# Reading an antibody interface with a bacterial acyltransferase

The target is acyl-ACP:UDP-N-acetylglucosamine O-acyltransferase from Enterobacteriaceae, an enzyme of lipid A synthesis. The site is a set of loops mixing hydrophobic side chains, glycines and a few charged residues.

Target sequence, possibly just one domain: MTKVGSDNLLMINAHVAHDCTVGNRCILANNATLAGHVSVDDFAIIGGMTAVHQFCIIGAHVMVGGCSGVAQDVPPVCDCAG

Starting antibody Fv: VH: QVQLVQSGAEVKKPGSSVKVSCKASGGTISNYLVSWVRQAPGQGLEWMGGILPAYGVINYAQKFQGRVTITADESTSTAYMELSSLRSEDTAVYYCARTRIRRGDITEDNVWGQGTMVTVSS VL: QSVLTQPPSVSGAPGQRVTISCTGGNSIIDSGTKMHWYQQLPGAAPKLLIYGGNKRPSGVPDRFSGSQSGTSASLAITGLQADDEADYYCQSLVFGRLLIFFGGGTQLTVL

Predicted complex (target, then binder):
């Protein structure tokens, strides 16, 4: 079952497939596509035309550029510089 | 040092459109939030909208939705703001600002253009 | 009604301390939303003065300080100088909606 939190911006044709979890205050830009079983943690941006492979975990505060293919987990952006 | 250089002052008639440019000299705009902020004479700052070019993210303040179009050309490091159906109330200085976003908020990496005066008169 | 509320003006004498308040008055501003402050000198573009509630950019003197409790923020200026005479704006970013709000601005007069 797919769960989508609060205060997200889902732009035109953003797609969240089955069994995904999207946190709060995320941005999924135009035509961003999450495959099945994807997890997107709070404050993440998935850029326009980006596809996220099934079972990937996008950590909190991650900013994924447009026209990308994400094939593995992306760790959260920590409070340190970096 | 990055400098935002905006296009020159404009005088426009009601009902027309204006397009203001904002070029980042000595830097880029791709991975930054570029905002457009206006200020009418004697009034406060009013955010119009912003763009994150590398992410394809754009949004506008509700007041300007439908009249404002913000675009960016990453190859020339230039952002644009076009405001249509101009009225006398649109007379203002229009600023662009570039800020880096980290962990969902602005950082100290924040630069403003010099402003562009747009006068709308009949 | 403004999303961020500031007093329209404050004043102080050289060497004194003043504070400028900023209060979120709309449900879109919650206790997790950080306030930022800008100084606008006459005839100039705004300049970031305080970000993240209480952080100073490089080059901003420590006589400028910010504090925040919930949706209420304060800018404090100590050792007032004639050059501090300016307009001051608080600002917030509501990230998940990519919306920016400015307060109405506060005119500081140095007497």
């Amino acid at each position: 079952m797919t769960k989508v939190g609060s205060d997200n911006l889902l732009m035109i044709n953003a797609h969240v497939a089955h069994d995904c979890t999207v946190g709060n205050r995320c941005i999924l830009a135009n035509n961003a596509t999450l495959a099945g079983h994807v997890s997107v943690d709070d404050f993440a941006i998935i850029g326009g035309m980006t596809a996220v492979h099934q079972f990937c975990i996008i950590g909190a505060h991650v900013m994924v550029g447009g026209c990308s293919g994400v094939a593995q987990d992306v760790p959260p952006v920590c409070d340190c510089a970096g | 040092q990055v400098q935002l250089v905006q296009s020159g002052a404009e005088v426009k008639k009601p009902g027309s459109s204006v397009k203001v440019s904002c070029k980042a000299s000595g830097g880029t705009i791709s991975n930054y939030l570029v905002s457009w902020v206006r200020q009418a004479p004697g009034q406060g700052l009013e955010w119009m909208g912003g763009i994150l070019p590398a992410y394809g993210v754009i949004n506008y303040a509700q007041k300007f939705q439908g009249r404002v179009t913000i675009t960016a050309d990453e190859s020339t490091s230039t952002a644009y703001m076009e405001l249509s159906s101009l009225r006398s109330e649109d007379t203002a200085v229009y600023y662009c600002a570039r800020t880096r976003i980290r962990r969902g908020d602005i950082t100290e990496d924040n630069v403003w253009g010099q402003g562009t005066m747009v006068t709308v008169s009949s | 009604q403004s999303v961020l509320t500031q007093p329209p003006s404050v004043s102080g004498a050289p060497g004194q301390r003043v504070t400028i308040s900023c209060t979120g008055g709309n449900s879109i501003i919650d206790s997790g939303t950080k306030m930022h402050w800008y100084q606008q000198l006459p005839g100039a573009a705004p300049k970031l003065l305080i970000y993240g509630g209480n952080k100073r950019p490089s080059g901003v003197p420590d006589r400028f300080s910010g504090s925040q409790s919930g949706t209420s923020a304060s800018l404090a200026i100590t050792g007032l100088q004639a050059d501090d005479e300016a307009d001051y704006y608080c600002q917030s970013l509501v990230f998940g909606r990519l919306l920016i709000f400015f307060g109405g601005g506060t005119q500081l007069t140095v007497l």

Binder residues are marked VH or VL and numbered sequentially along each chain. Each variant is made from, and compared with, the best design so far, called the incumbent. All structures and outcomes here are computed, and none has been tested experimentally.

## The heavy-chain loops and their light-chain neighbour

Which better describes VH Val57→Tyr: a stronger binder than the incumbent, or a weaker one?

Prediction: A much weaker one. VH Val57, in CDR-H2, rests against target Met11 and Ile27. With tyrosine, no reliable bound arrangement emerges, perhaps because the ring is too large for this spot.

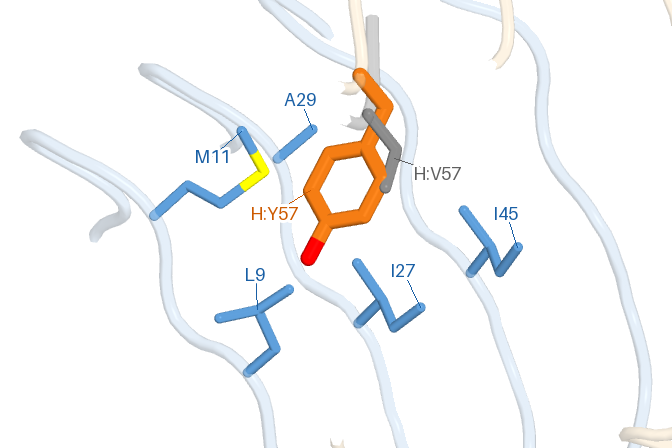
VH Val57→Tyr laid onto the earlier design's pose near target Met11 and Ile27, with the old side chain gray, the new one orange and target residues blue. Here and below, any dashes link polar atoms that lie close in one sampled model; the text goes by what most predictions agree on, which may be fewer bonds.

Would VH Gly56→Trp with VH Arg102→Tyr bind more weakly than the incumbent, or more strongly?

Prediction: Probably neither; roughly equal. VH Gly56 only grazes target Met11 and Ala29, whereas tryptophan reaches Gly48, Met49, Gly66 and Cys67. In CDR-H3, VH Arg102 hydrogen-bonds to the backbone of target Cys78 and Cys80; tyrosine keeps the first bond and leans on Val77. The replacements may be neutral or may offset each other, and neither is kept.

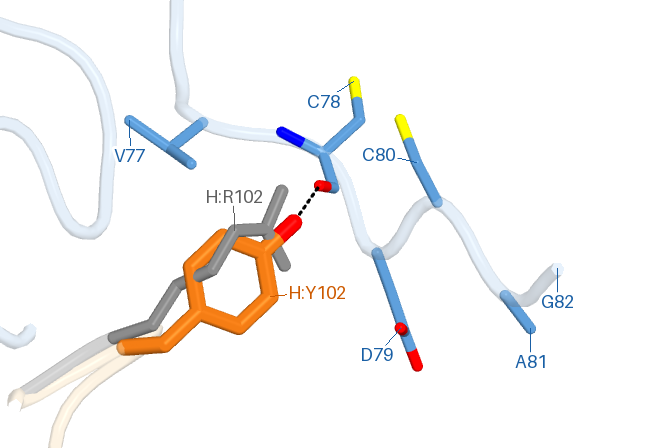
VH Arg102→Tyr beside target Val77, Cys78 and Cys80.

VH Tyr55→Asn: keep or toss, binding-wise?

Prediction: Toss; binding worsens sharply. VH Tyr55 lies across target Ile45, Met63, Val64 and Gly65, and forms a backbone hydrogen bond with Gly48. The variant cannot be placed with confidence. Small, polar asparagine probably cannot cover this largely nonpolar surface.

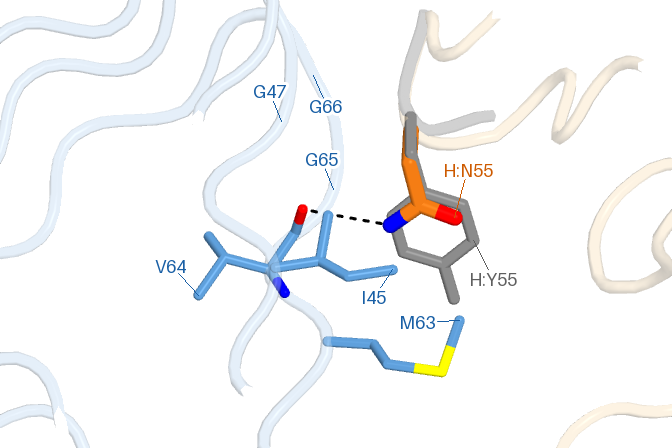
VH Tyr55→Asn near target Ile45, Met63, Val64 and Gly65.

What does VL Met35→Phe with VL Phe95→His do to the interaction?

Prediction: It loosens it. VL position 35, in CDR-L1, has no lasting target contact with either side chain. VL Phe95, in CDR-L3, sits against target Ile27, Phe43 and Ile45. Histidine adds a hydrogen bond to the Phe43 backbone but loses Ile27. Poorer hydrophobic cover is plausible, though an indirect effect of VL Phe35 remains possible.

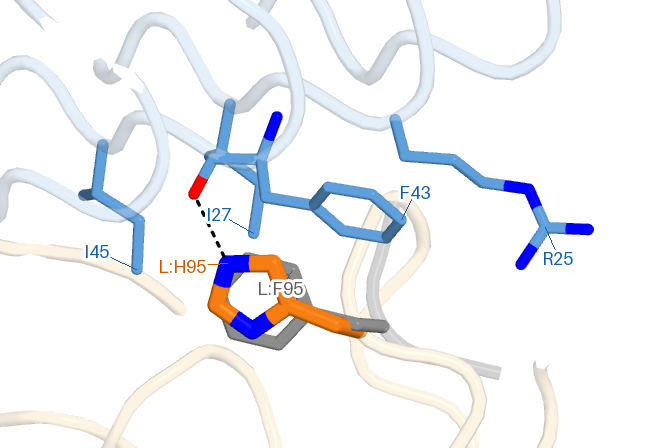
VL Phe95→His near target Ile27, Phe43 and Ile45.

If VH Val57→Met is made, does binding suffer?

Prediction: Yes, severely. Valine's contacts with target Met11 and Ile27 give way to an uncertain pose. Methionine is hydrophobic too, so this and the tyrosine result suggest a need for a compact side chain.

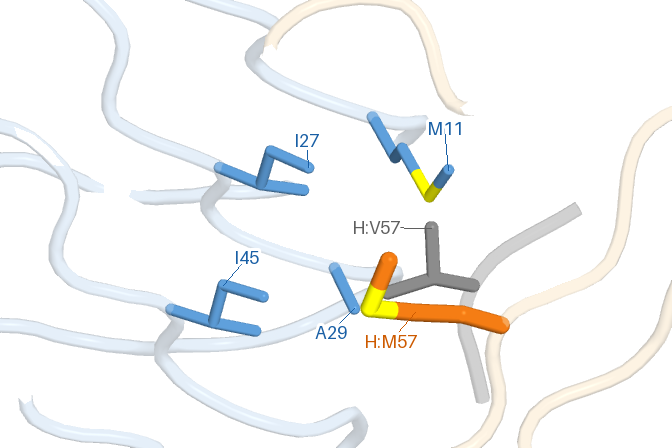
VH Val57→Met near target Met11 and Ile27.

Is VH Arg103→Gln a stronger binder than the incumbent, or a weaker one?

Prediction: A weaker one. Like arginine, glutamine touches target His61, Cys78 and Asp79 and hydrogen-bonds to the Val77 backbone. Being neutral, it loses the salt bridge with Asp79, and neighbouring VH Arg102 also loses its bond to target Cys78. The positive charge probably helps secure this loop.

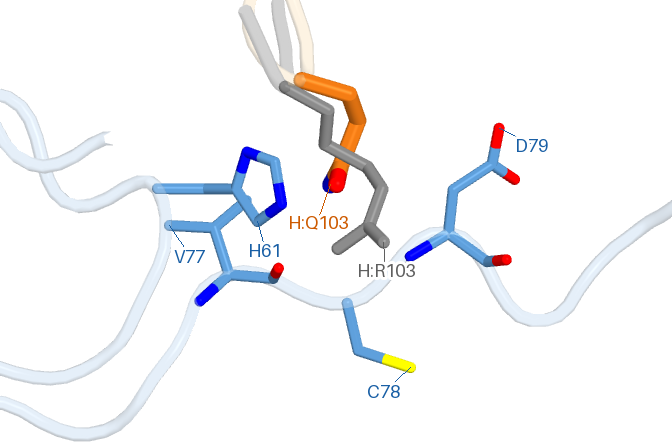
VH Arg103→Gln among target His61, Val77, Cys78 and Asp79.

## CDR-L3 and the heavy-chain positions around the site

Would VL Phe95→Tyr with VL Gly96→Pro bind more weakly, or more strongly?

Prediction: More strongly, most likely. Tyrosine retains the ring's contacts with target Ile27, Phe43 and Ile45, adding Arg25 and a hydrogen bond to the Phe43 backbone. Proline, lacking an amide hydrogen, trades glycine's backbone bond with target Leu9 for packing against Leu9, Arg25 and Ile27.

Elsewhere, VH Arg102 gains target Val77, VH Val57 loses target Ile27, and VL Arg97 loses its salt bridge with target Asp7. Neither replacement can take the credit from this comparison alone. Both enter the new incumbent.

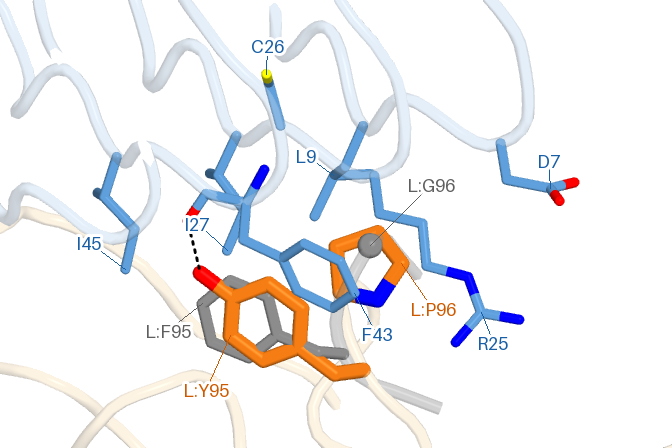
VL Phe95→Tyr and VL Gly96→Pro beside target Leu9, Arg25, Ile27, Phe43 and Ile45.

VH Ile101→Ala with VL Pro96→Asn: keep or toss?

Prediction: Toss; binding worsens greatly. VH Ile101 only brushes target Met63, while VL Pro96 meets target Leu9, Arg25 and Ile27. The variant has no dependable pose. Losing proline's packing may be responsible, but shortening VH Ile101 could also unsettle CDR-H3.

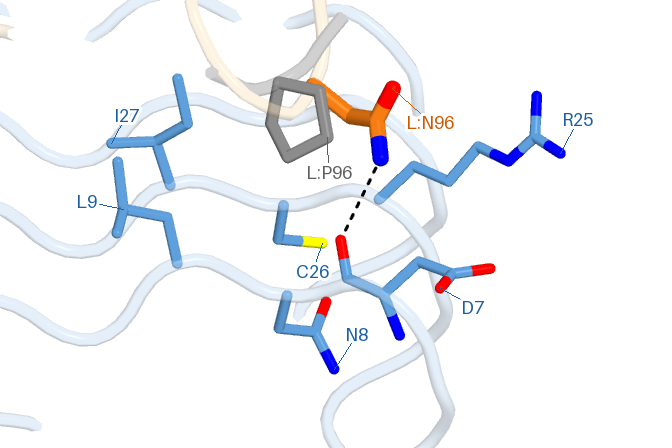
VL Pro96→Asn near target Leu9, Arg25 and Ile27.

What does VH Gly56→Tyr do to the interaction?

Prediction: Nothing notable; it holds. Glycine's faint contact with target Met11 and Ala29 is exchanged for a ring against Gly48 and Cys67. There appears to be room here, but filling it brings no clear benefit, so glycine stays.

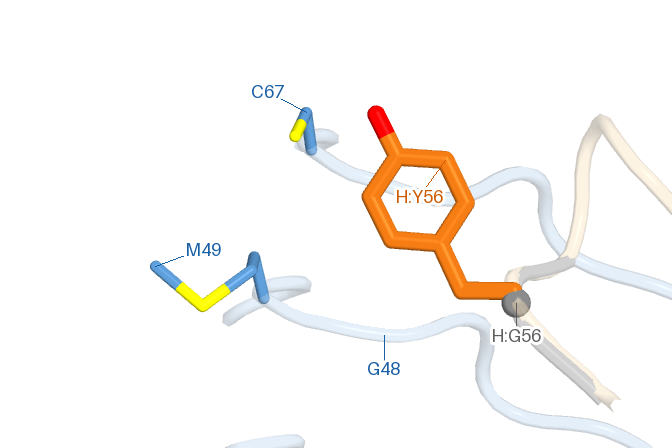
VH Gly56→Tyr near target Gly48 and Cys67.

If VL Tyr95→Phe is made, does binding suffer?

Prediction: No, it improves. Removing the hydroxyl gives up target Arg25 and the bond to the Phe43 backbone. The ring still covers target Ile27, Phe43 and Ile45, and VH Val57 regains Ile27. A wholly nonpolar ring seems to suit this patch better.

This variant becomes the incumbent. It differs from the start only by VL Gly96→Pro, which isolates proline as the source of the predicted gain.

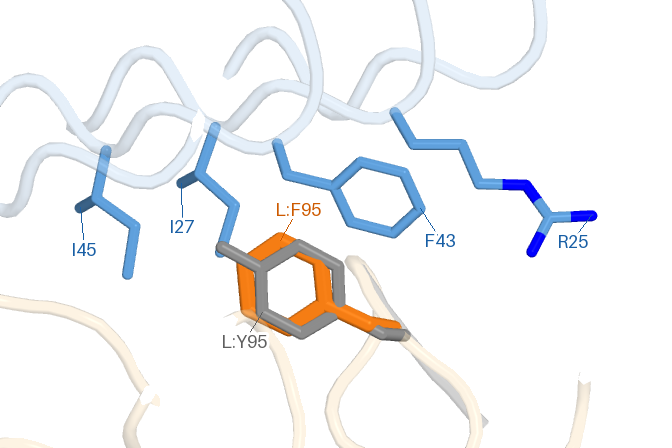
VL Tyr95→Phe near target Arg25, Ile27, Phe43 and Ile45.

Which describes VH Arg102→Ile: a stronger binder, or a weaker one?

Prediction: A weaker one. Arginine lies against target Val77 and hydrogen-bonds to the Cys78 backbone, while isoleucine holds no stable contact. Tyrosine made both contacts in the earlier pair, so reach and a hydrogen-bond donor may matter more than charge.

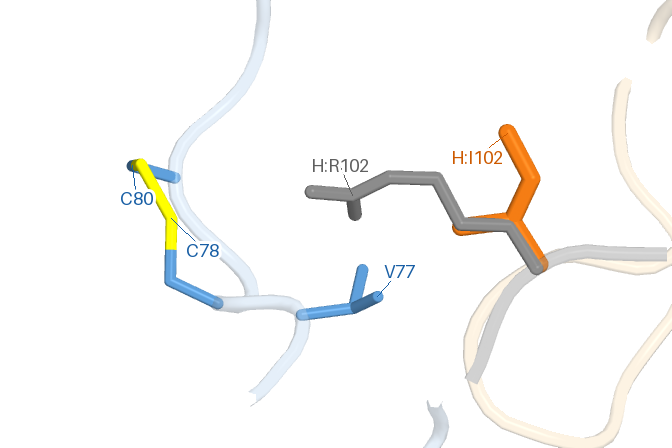
VH Arg102→Ile near target Val77, Cys78 and Cys80.

Would VL Pro96→Asp bind more weakly, or more strongly?

Prediction: Far more weakly, most likely. Aspartate keeps contact with target Arg25, loses Leu9 and Ile27, and brings its negative charge close to target Asp7. VH Arg102 also slips off target Val77. Repulsion probably compounds the loss of hydrophobic packing.

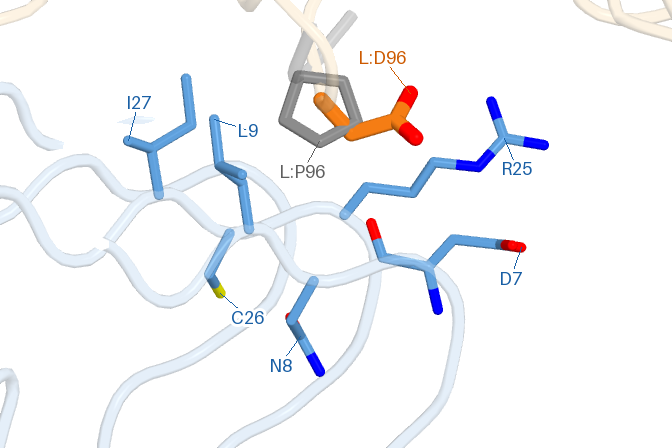
VL Pro96→Asp near target Asp7, Leu9, Arg25 and Ile27.

VL Phe95→Leu: keep or toss?

Prediction: Toss; binding falls steeply. Leucine loses target Ile27, Phe43 and Ile45 and merely skims Arg25. VH Arg103 gains packing with target Val77, which does not compensate. Hydrophobicity alone appears insufficient without the broad, flat ring.

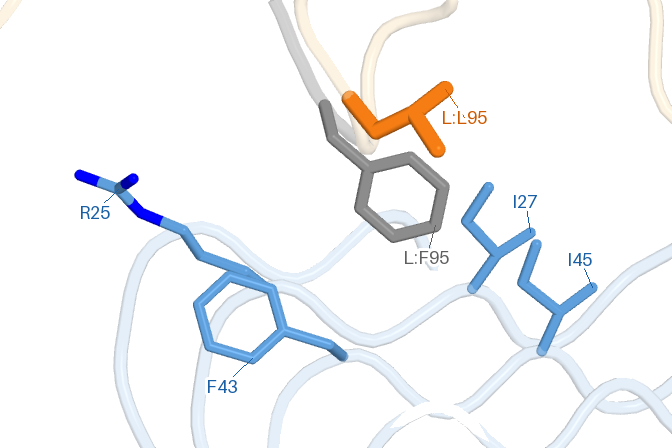
VL Phe95→Leu near target Arg25, Ile27, Phe43 and Ile45.

What does VL Phe95→Pro do to the interaction?

Prediction: It loosens it. Proline keeps target Phe43 but not Ile27 or Ile45, and VL Pro96 loses Ile27 as well. VH Ile101 and VH Arg103 settle against target Met63 and Val77, respectively. Uncovering the patch probably outweighs those gains, though the contacts do not fully explain why leucine fares worse.

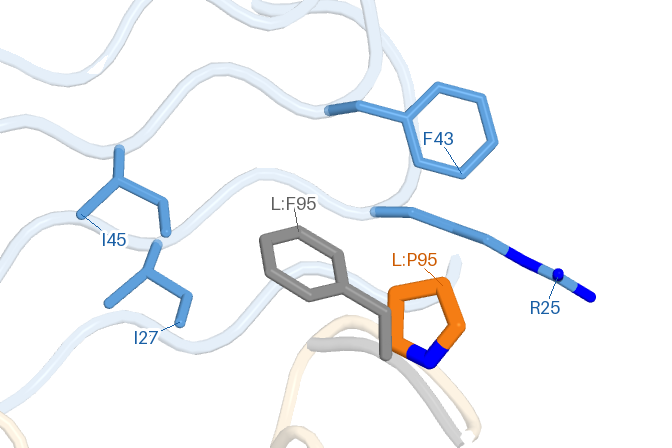
VL Phe95→Pro near target Ile27, Phe43 and Ile45.

## CDR-H3, CDR-H2 and CDR-L3 across the site

If VH Ile101→Leu is made, does binding suffer?

Prediction: No, it holds steady. Leucine turns a glancing touch on target Met63 into firmer packing, and VH Arg103 adds packing with target Val77. These contacts seem to be worth little, and isoleucine stays.

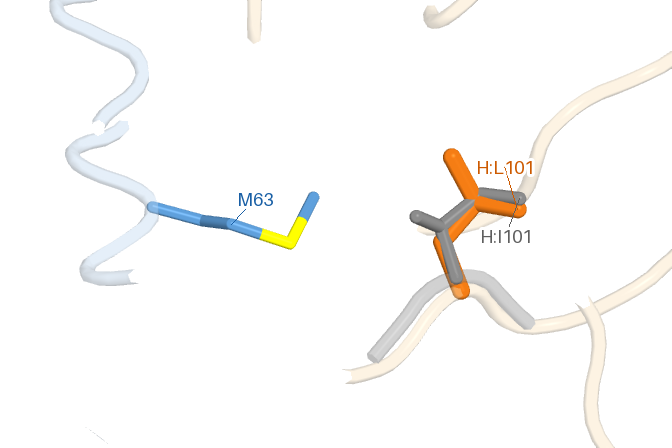
VH Ile101→Leu beside target Met63.

Is VH Gly56→Ile with VL Pro96→Gly a stronger binder, or a weaker one?

Prediction: A weaker one. Isoleucine reaches target Gly48 and Gly66, away from Met11 and Ala29. VL Gly96 recovers the backbone bond with target Leu9 and VL Arg97 its salt bridge with target Asp7, but proline's packing disappears, as does VH Arg102's contact with target Val77. Given proline's isolated benefit, its removal is the likelier cause, although isoleucine is not tested alone.

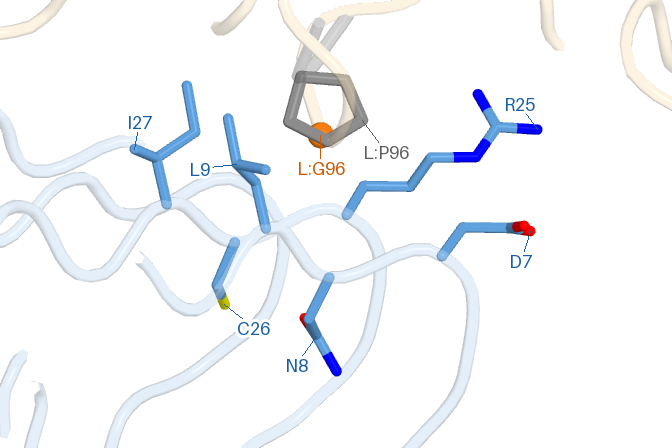
VL Pro96→Gly near target Asp7, Leu9, Arg25 and Ile27.

Would VH Gly56→Phe with VL Phe95→Ser bind more weakly, or more strongly?

Prediction: More weakly, most likely. The new VH ring meets target Gly48, Met49, Gly66 and Cys67, which glycine does not reach. Serine retains only target Phe43, and the surrounding contacts shift as they do with VL Pro95. Since tyrosine is tolerated at VH position 56, the lost VL ring is the main suspect, though the pair cannot establish that.

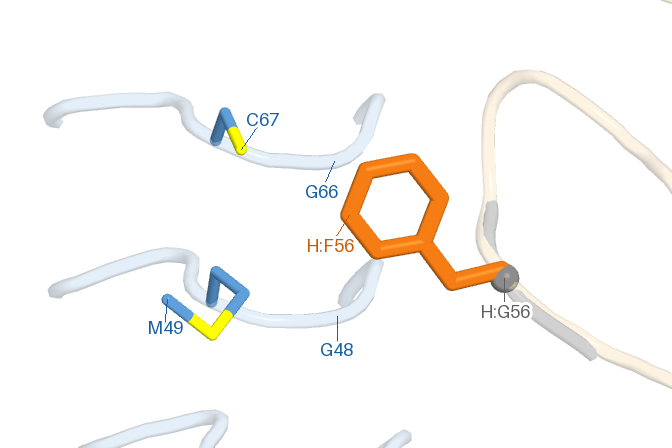
VH Gly56→Phe near target Gly48, Met49, Gly66 and Cys67.

## The whole interface

The best design overall carries the single replacement VL Gly96→Pro: VH: QVQLVQSGAEVKKPGSSVKVSCKASGGTISNYLVSWVRQAPGQGLEWMGGILPAYGVINYAQKFQGRVTITADESTSTAYMELSSLRSEDTAVYYCARTRIRRGDITEDNVWGQGTMVTVSS VL: QSVLTQPPSVSGAPGQRVTISCTGGNSIIDSGTKMHWYQQLPGAAPKLLIYGGNKRPSGVPDRFSGSQSGTSASLAITGLQADDEADYYCQSLVFPRLLIFFGGGTQLTVL

It is predicted to bind far better than the start, and its modelled interface is moderately confident. That interface also includes a salt bridge between VL Asp30 and target Arg25.

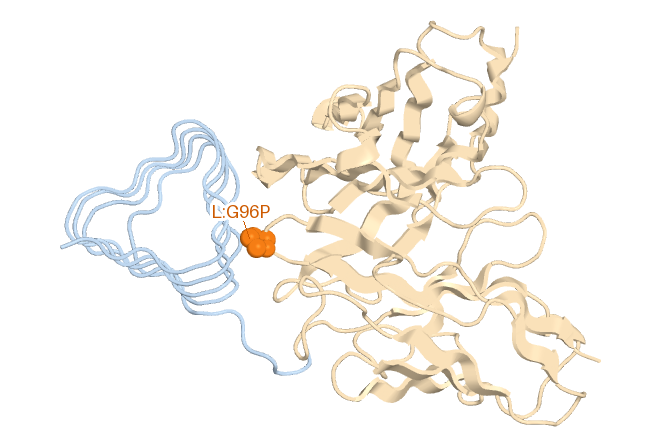
The final complex, with the target pale blue, the binder pale orange and the side chain that differs from the start as orange spheres.

## What this target wants from a binder

The predictions favor close cover of the target's hydrophobic surface. That means VL Phe95 over target Ile27, Phe43 and Ile45, VL Pro96 against target Leu9, Arg25 and Ile27, and compact VH Val57 beside target Ile27. VH Tyr55 supplies a second ring over target Ile45 and Met63 through Gly65, flanked by backbone bonds from itself to target Gly48 and from VH Ala54 to target Gly66.

In CDR-H3, they favor a long hydrogen-bond donor at VH position 102 for the target Cys78 backbone, and a positive charge at VH position 103 for target Asp79. Extra packing from VH positions 56 and 101 brings no clear predicted gain.

The changes to avoid, on these predictions, are enlarging VH Val57, putting a small polar residue at VH position 55, removing the aromatic ring at VL position 95 or making it more polar, and placing a negative charge at VL position 96, next to target Asp7.